Target, a putative quinol monooxygenase from Alteromonadaceae (possibly one domain of it): GRSDAFTRGGFAIMPHATAPLSLMLYVVEKEVSLKKIILSGYIDVPNDQIKLVKSALPKHIELTQQENGCLTFKVTQRTNEPNIFDVYEEFVDKEAFEKHQKRVSNSDWGIASKNALRHYVITEV

Starting antibody Fv: VH: QVQLQQPGAELVMPGASVKLSCKASGYTFTNSYMHWVKQRPGEGLEWIGEINTRSDRTNDNQKFKGKATLTVDKSSSTAYMQLSSLTSEDSAVYYCARAGSPGGRVLVMDYWGQGTSVTVSS VL: DIQMTQSPSSLSASLGGKVTITCKASQDFIYYLAWYQHKPGKGPRLLIHYTSKLHPGIPSRFSGSGSGRDYSFSISNLEPVDIATYYCLQSARGITFGAGTKLELK

Folding the sequences together gives this model.
């Protein structure tokens, strides 16, 4: 992680027209430390486990959307490839994402999907 | 108890093709990816590609497109890599490796075969 | 694809000592970094995955850390069985090995 809140690669807040320059620099420096976590990809579920995974999915979505720091959470079964579930996740920061991962590993969803093949890309933005 | 069995060596002529095998045991073959990795003498490891053993879908290193073709036989739990139009640059040890998910979140090559030494000579 | 620059290329150390090997990435990534041990005549052996997580059966004297572009791997209390070549692997964008570090004993 970055300990330097002063990097310029991150988020910035646009100032109001009347804001003093020193306030604008202060706000930008504080906001630069935020980095979201984005996970995108899919899982490939064994044909004989599709029903099990589908039945566990609504609760998994509900619990994830209730987590502090979950910004977006979408899991969608493909129409023409019913064993494939597309996944898109956004979390406010690394801590929120890692808490989510820990909860999921022992959850009903984690158990139901244990034999799924995962194909994900995880990025910090 | 996971095992990936590869033949020890193959001697082949330039311009020919060879089909390398990787027989899996000790786990459910279709619950993993199979990867192939090349190592030339005195050099490091180079990833060739992967195959989803359930769907047959592949993801190949661009460098090996047209050179390596990955397939599986689910009934015998065997993965194959065919190398075509062999040259001396293809003389190397070729490993197969299973990709699992230790800890449940990331696919990683966790068990490897012992490798097949391919020698391309006239 | 992300390229990995592994340092040093070779390294000599005493039994019982500690060594550190680094890999520097061409782009920032997180999580998808693994470390492998490779001995002649054998298949590579997974030591560390997910940057810092020990693979089951691997002694705790092996450790890994890092984020962004900078990743490290350490072996403490070196034993004769640790003579090998070590590789990092990133699987965040493409799949790319570092060039390897050959470890020898003094």
């Amino acid at each position: 992680g970055r300990s330097d809140a002063f990097t310029r690669g991150g988020f910035a807040i646009m100032p109001h027209a009347t804001a003093p320059l020193s306030l604008m620099l202060y706000v930008v420096e504080k906001e630069v430390s935020l980095k979201k976590i984005i996970l995108s990809g899919y899982i490939d579920v064994p044909n004989d486990q599709i029903k099990l995974v589908k039945s566990a999915l609504p609760k998994h979505i509900e619990l994830t959307q209730q987590e502090n720091g979950c910004l977006t959470f979408k899991v969608t079964q493909r129409t023409n490839e019913p064993n494939i579930f597309d996944v898109y996740e956004e979390f406010v920061d690394k801590e929120a994402f890692e808490k989510h991962q820990k909860r999921v590993s022992n959850s009903d969803w984690g158990i139901a999907s244990k034999n799924a093949l995962r194909h994900y890309v995880i990025t910090e933005v | 108890q996971v095992q990936l069995q590869q033949p020890g060596a193959e001697l082949v002529m330039p311009g020919a093709s060879v089909k390398l095998s990787c027989k899996a045991s000790g786990y459910t073959f279709t619950n993993s990816y199979m990867h192939w990795v090349k190592q030339r003498p005195g050099e490091g490891l180079e990833w060739i590609g992967e195959i989803n053993t359930r769907s047959d879908r592949t993801n190949d290193n661009q460098k090996f497109k047209g050179k390596a073709t990955l397939t599986v036989d689910k009934s015998s739990s065997t993965a194959y890599m065919q190398l075509s139009s062999l040259t001396s640059e293809d003389s190397a040890v070729y490993y197969c490796a299973r990709a699992g998910s230790p800890g449940g979140r990331v696919l990683v090559m966790d068990y490897w075969g012992q490798g097949t030494s391919v020698t391309v000579s006239s | 694809d992300i390229q990995m620059t592994q340092s040093p290329s070779s390294l000599s150390a005493s039994l019982g000592g500690k060594v550190t090997i680094t890999c520097k990435a061409s782009q920032d990534f997180i999580y998808y970094l693994a470390w492998y041990q490779h001995k002649p005549g054998k298949g590579p052996r997974l030591l560390i995955h997910y940057t810092s997580k020990l693979h089951p059966g691997i002694p705790s004297r092996f450790s890994g850390s890092g984020s962004g572009r900078d990743y490290s791997f350490s072996i403490s209390n070196l034993e004769p069985v640790d003579i090998a070549t070590y590789y990092c692997l990133q699987s965040a964008r493409g799949i790319t090995f570092g060039a390897g570090t050959k470890l020898e004993l003094k």

The site spanned a helix carrying Lys94, Phe97, Glu98 and Gln101, strand residues including Asp44, Leu117, Arg118 and Ile122, and nearby loops. Numbering runs sequentially along each chain; antibody residues are marked heavy or light, and unmarked residues are the target's. All structures were modelled, so every effect on binding is a prediction, not a measurement.

The first mutant combined heavy p.Ser32Thr and p.Arg54Tyr. The serine had grazed Leu117; the arginine had salt-bridged Asp44, hydrogen-bonded to the Asp44 and Asn115 backbones, and rested against Pro46 and Leu117. The mutant ranked far lower than the start. It yielded no reliable pose, possibly because tyrosine cannot replace that charge pairing.

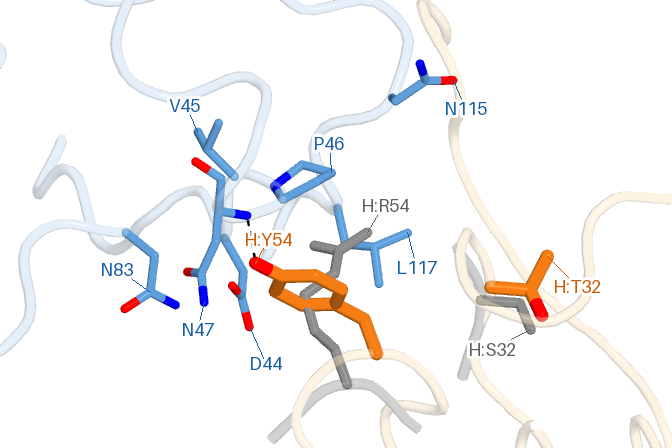
Heavy p.Arg54Tyr and p.Ser32Thr near Asp44 and Leu117, with old side chains gray, new ones orange and target residues blue. The close-ups each come from a single predicted structure, whose polar contacts are dashed; the text goes by what most predictions agree on, which may be fewer bonds.

Heavy p.Asn31Lys came with light p.Arg93Asn. The asparagine had brushed Pro46, Asn115 and Leu117, and the arginine Thr123. The modelled interface deteriorated sharply. The lysine packed against Asn115, but light Asn93 made no steady contact, and heavy Arg54 lost Asn115 and Leu117, which may have mattered more.

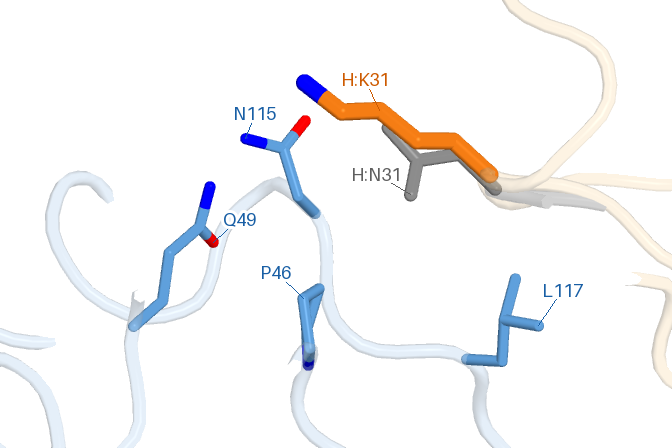
Heavy p.Asn31Lys beside Pro46, Asn115 and Leu117.

Heavy p.Asn31Ile changed the same peripheral residue, while light p.Tyr31Asp removed a ring that lay against Lys94, Phe97, Glu98 and Ile122 and hydrogen-bonded to Glu98. The ranking hardly moved, and the start remained the current lead. The isoleucine only skimmed Leu117; the aspartate paired with Lys94 but sat near like-charged Glu98. New hydrogen bonds from heavy Ser55 to Asp44 and heavy Asn59 to His119 perhaps compensated.

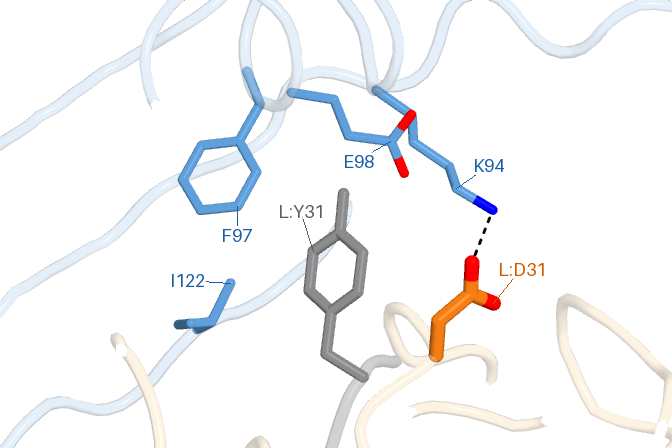
Light p.Tyr31Asp among Lys94, Phe97, Glu98 and Ile122.

Heavy p.Arg54Asn replaced the partner of Asp44, and heavy p.Gly104Glu a glycine whose backbone bonded to Arg118. This mutant ranked much lower. The pose shifted, both new residues made only glancing contacts, and heavy Asn52 lost its bond to Asp44, again suggesting that the arginine anchored this region.

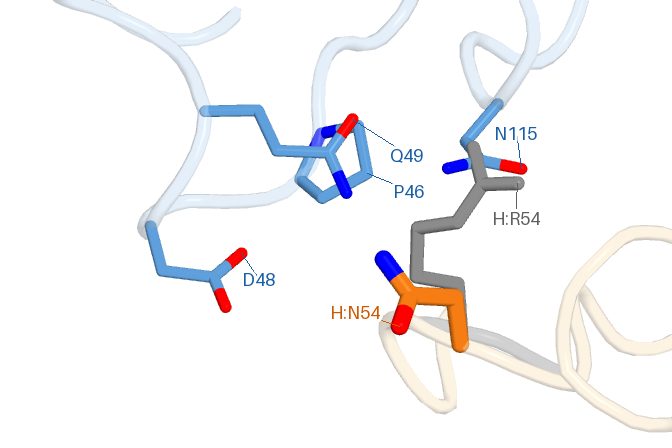
Heavy p.Arg54Asn near Pro46 and Asn115, with the old binder overlaid on the new pose.

Heavy p.Ser32Tyr, at the edge of Leu117, accompanied light p.Tyr31His, at the ring lying on the helix. The modelled interface deteriorated. The new tyrosine still only grazed Leu117, and the histidine bonded to Lys94 but gave up Phe97, Glu98 and Ile122, a plausible cost.

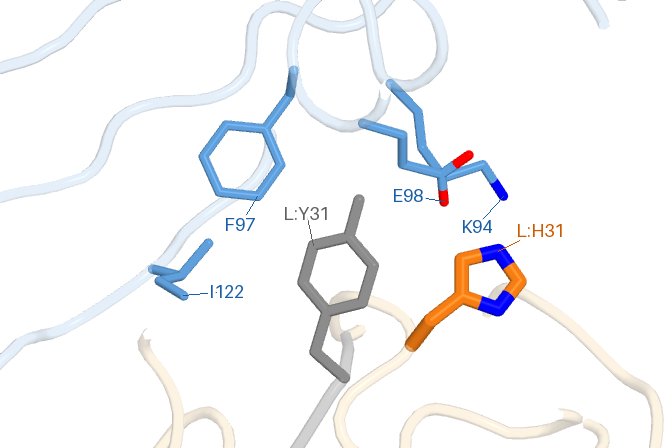
Light p.Tyr31His with Lys94, Phe97 and Glu98.

Heavy p.Asn31Val, p.Ser32Thr and p.Asn52Val replaced two marginal contacts and an asparagine hydrogen-bonded to Asp44. The combination ranked lower. Heavy Val31 packed against Pro46 and Asn115, but heavy Val52 had no polar side chain for Asp44, and heavy Arg54 lost contacts. Weakening this network probably outweighed the added packing.

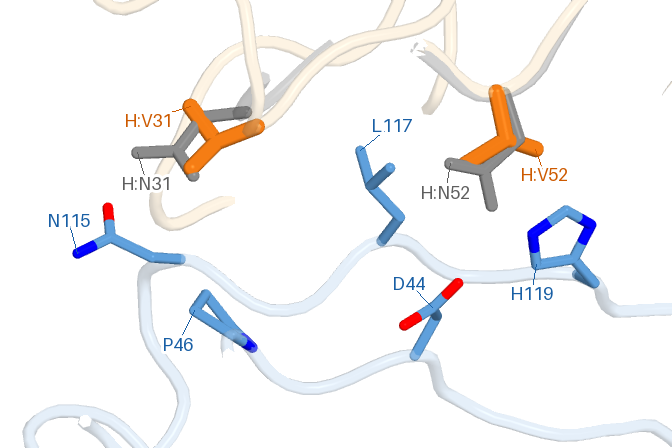
Heavy p.Asn31Val and p.Asn52Val around Asp44, Pro46 and Asn115.

Heavy p.Ser32Thr, beside Leu117, recurred with light p.Ile30Asp and p.Ala92Arg. The isoleucine had lain against Ile122 and Glu124, and the alanine had brushed Val121. The ranking fell steeply. No dependable pose emerged, though aspartate would seem ill suited to a hydrophobic contact next to a glutamate.

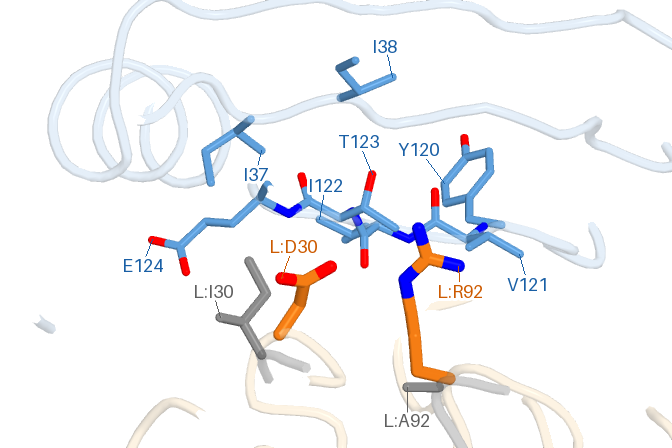
Light p.Ile30Asp and p.Ala92Arg near Val121, Ile122 and Glu124, overlaid on the earlier pose.

Heavy p.Asn31Val and p.Asn52Phe were joined by light p.Tyr32Asp; the old residues had respectively skimmed Pro46, bonded to Asp44 and covered Ile122. The mutant ranked lower. The valine packed against Pro46 and the phenylalanine against Leu117, while the aspartate made little contact. Although heavy Arg57 gained a salt bridge to Asp44, hydrogen bonds from heavy positions 52 and 54 disappeared, probably to the design's cost.

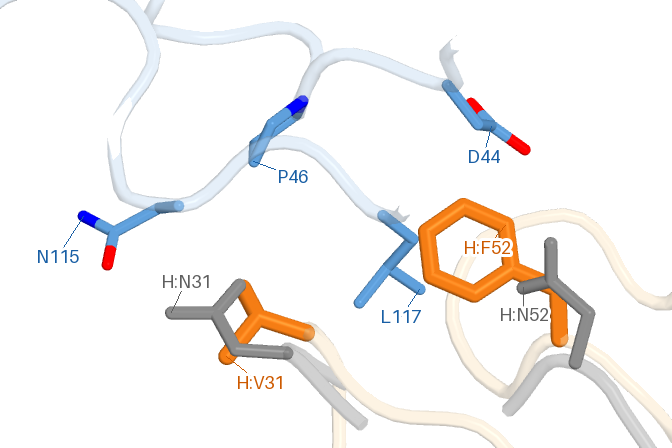
Heavy p.Asn31Val and p.Asn52Phe near Asp44, Pro46 and Leu117.

Another mutant carried heavy p.Asn31Gln, at the rim near Asn115, heavy p.Tyr33Trp, where tyrosine rested on Leu117, and light p.Tyr31His, facing the helix. The modelled interface deteriorated greatly. Without a trustworthy pose, the substitution responsible could not be identified.

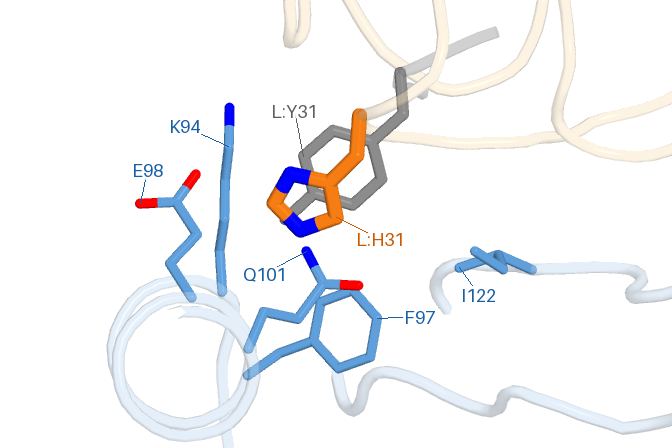
Light p.Tyr31His beside Lys94, Phe97, Glu98 and Ile122.

Heavy p.Arg105Glu alone reversed the charge of a residue packed against Gln101. The modelled interface improved, and this became the current lead. The glutamate merely grazed Arg118, heavy Tyr33 gained a hydrogen bond to His119, and heavy Arg57 no longer lay near like-charged Arg78. Negative charge may suit the surroundings of Arg118, although no salt bridge appeared.

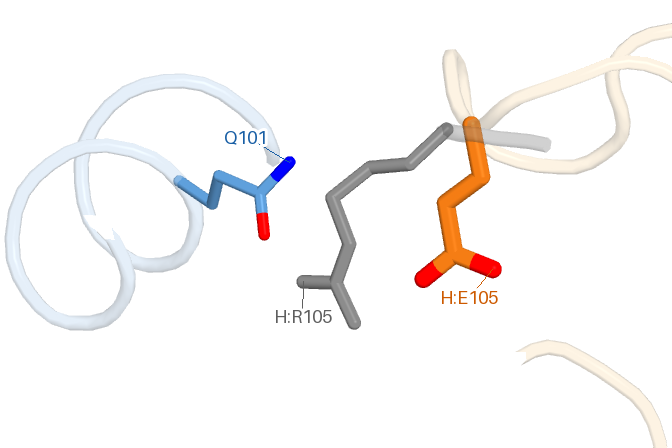
Heavy p.Arg105Glu and Gln101.

On that background, heavy p.Tyr33Phe removed the hydroxyl from a residue bonded to His119, and light p.Tyr31Asp removed the ring against Phe97, Glu98 and Ile122. The pair ranked far below the current lead. In a shifted pose, the phenylalanine kept its packing without the bond, and the aspartate again sat between Lys94 and Glu98. Its earlier tolerance apparently depended on context.

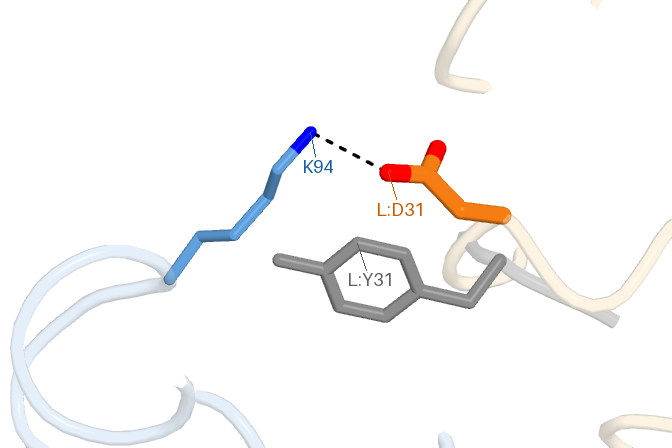
Light p.Tyr31Asp near Lys94, with the old binder overlaid on the new pose.

Light p.Tyr31Leu changed that same helix contact by itself. The modelled interface deteriorated markedly. Leucine retained only Phe97, and light Tyr50 lost its bond to Gln101. Hydrophobicity alone seemed unable to replace tyrosine's reach and hydroxyl.

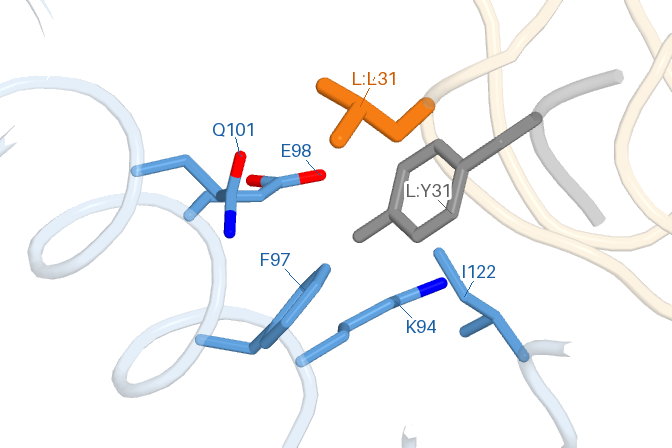
Light p.Tyr31Leu among Phe97, Glu98, Gln101 and Ile122.

Heavy p.Gly100Trp, at a position without steady target contact, was paired with light p.Tyr32Glu, whose tyrosine covered Ile122. The mutant ranked higher, and both substitutions entered the current lead. The tryptophan made no lasting contact, the glutamate only brushed Tyr120 and Ile122, and heavy Tyr33 lost His119. These contacts did not explain the gain.

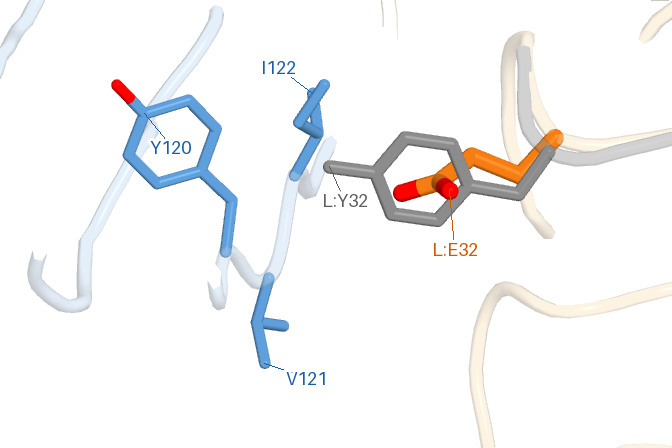
Light p.Tyr32Glu beside Tyr120 and Ile122.

Heavy p.Thr53Pro, p.Val106Pro and p.Leu107Glu came together. Only the valine had held a steady contact, against Arg118. The modelled interface improved, and all three were carried forward. Heavy Pro53 grazed Leu117, heavy Pro106 packed against Ile122, and heavy Glu107 lay along Arg118 and hydrogen-bonded to its backbone. CDR-H3 seemingly fitted the strand better, though no substitution could be credited individually.

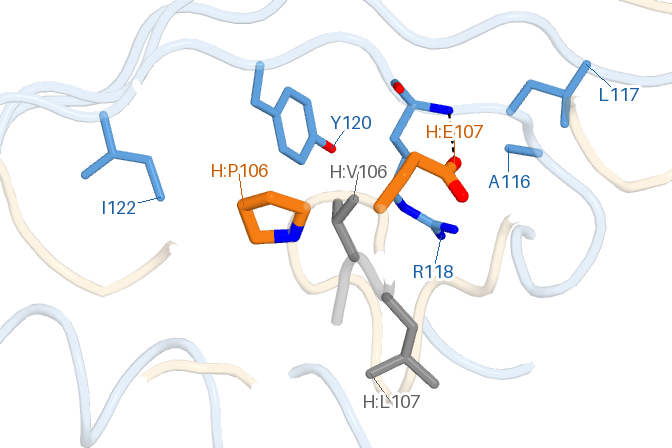
Heavy p.Val106Pro and p.Leu107Glu near Arg118 and Ile122.

Light p.Glu32Met replaced the glutamate skimming Tyr120 and Ile122. It ranked far below the current lead. Methionine restored packing against Ile122, so the added contact did not account for the result; the acidic group may have been useful here.

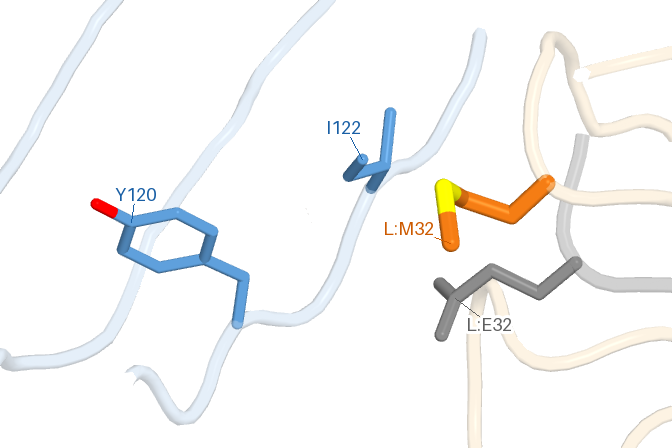
Light p.Glu32Met beside Tyr120 and Ile122.

Heavy p.Ser101Gln and p.Gly104Tyr were combined with light p.Ile30Asn. The serine had bonded to Arg118, the glycine had brushed Arg118 and Tyr120, and the isoleucine had packed against Lys94, Ile122 and Glu124. The ranking dropped sharply. Both new heavy residues engaged Arg118, but the pose moved, heavy Glu107 lost its hold there, and light Asn30 made only faint contacts. Crowding and lost packing were both plausible causes.

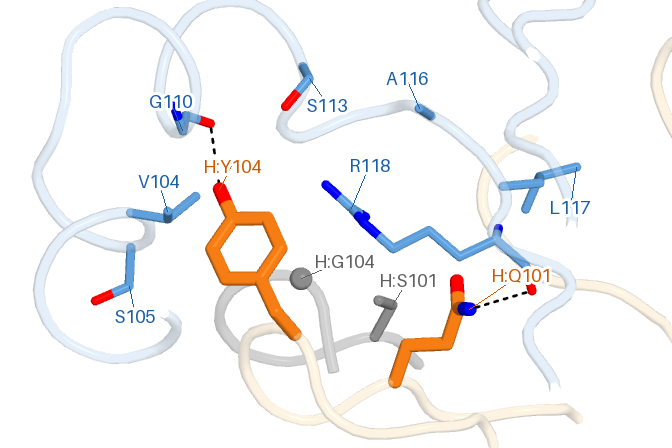
Heavy p.Gly104Tyr and p.Ser101Gln around target Val104, Gly110 and Arg118.

Heavy p.Tyr33His changed the ring on Leu117, and light p.Tyr50Phe removed a hydroxyl bonded to Gln101. The mutant ranked about level with the current lead, which was retained. Histidine kept Leu117 and bonded to His119, while phenylalanine only grazed Phe97 and Ile122; one hydrogen bond perhaps offset the other.

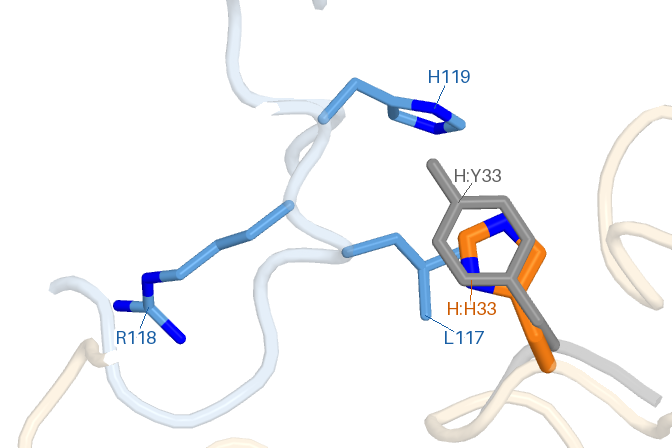
Heavy p.Tyr33His with Leu117 and His119.

The best design carried heavy p.Thr53Pro, p.Gly100Trp, p.Arg105Glu, p.Val106Pro and p.Leu107Glu, plus light p.Tyr32Glu. It ranked far higher than the start, with a confidently predicted interface.

Final sequence: VH: QVQLQQPGAELVMPGASVKLSCKASGYTFTNSYMHWVKQRPGEGLEWIGEINPRSDRTNDNQKFKGKATLTVDKSSSTAYMQLSSLTSEDSAVYYCARAWSPGGEPEVMDYWGQGTSVTVSS VL: DIQMTQSPSSLSASLGGKVTITCKASQDFIYELAWYQHKPGKGPRLLIHYTSKLHPGIPSRFSGSGSGRDYSFSISNLEPVDIATYYCLQSARGITFGAGTKLELK

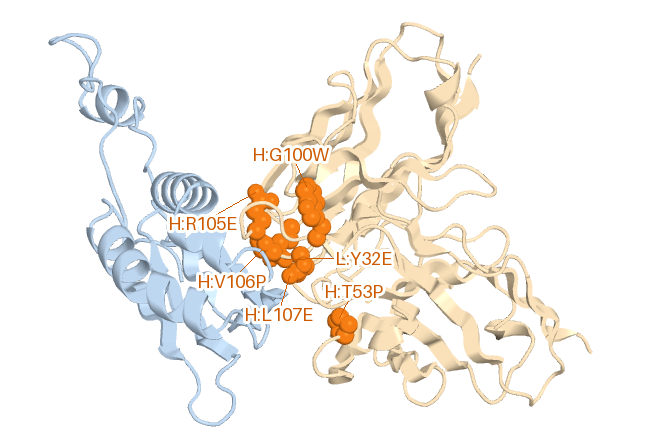
The final complex, with the target pale blue, the antibody pale orange and substituted side chains as orange spheres.

Overall, the predictions favored a positive charge and a hydrogen-bond donor facing Asp44 (heavy Arg54 and Asn52), and a ring against Leu117 (heavy Tyr33, with histidine apparently tolerated). On the helix they favored light Tyr31, which combined packing with a bond to Glu98, while light Ile30 and heavy Pro106 supplied nonpolar contact with Ile122. Around Arg118 they favored polar or acidic heavy residues (Ser101, Glu105 and Glu107). Glutamate also outranked methionine at light 32, despite touching little.

The models argued against replacing heavy Arg54 or light Tyr31, and against hydrophobic residues at heavy 52, polar ones at light 30 and side chains at heavy Gly104. Of these warnings, only that for light Tyr31 rested on an isolated substitution. Extra packing alone did not reliably raise predicted binding.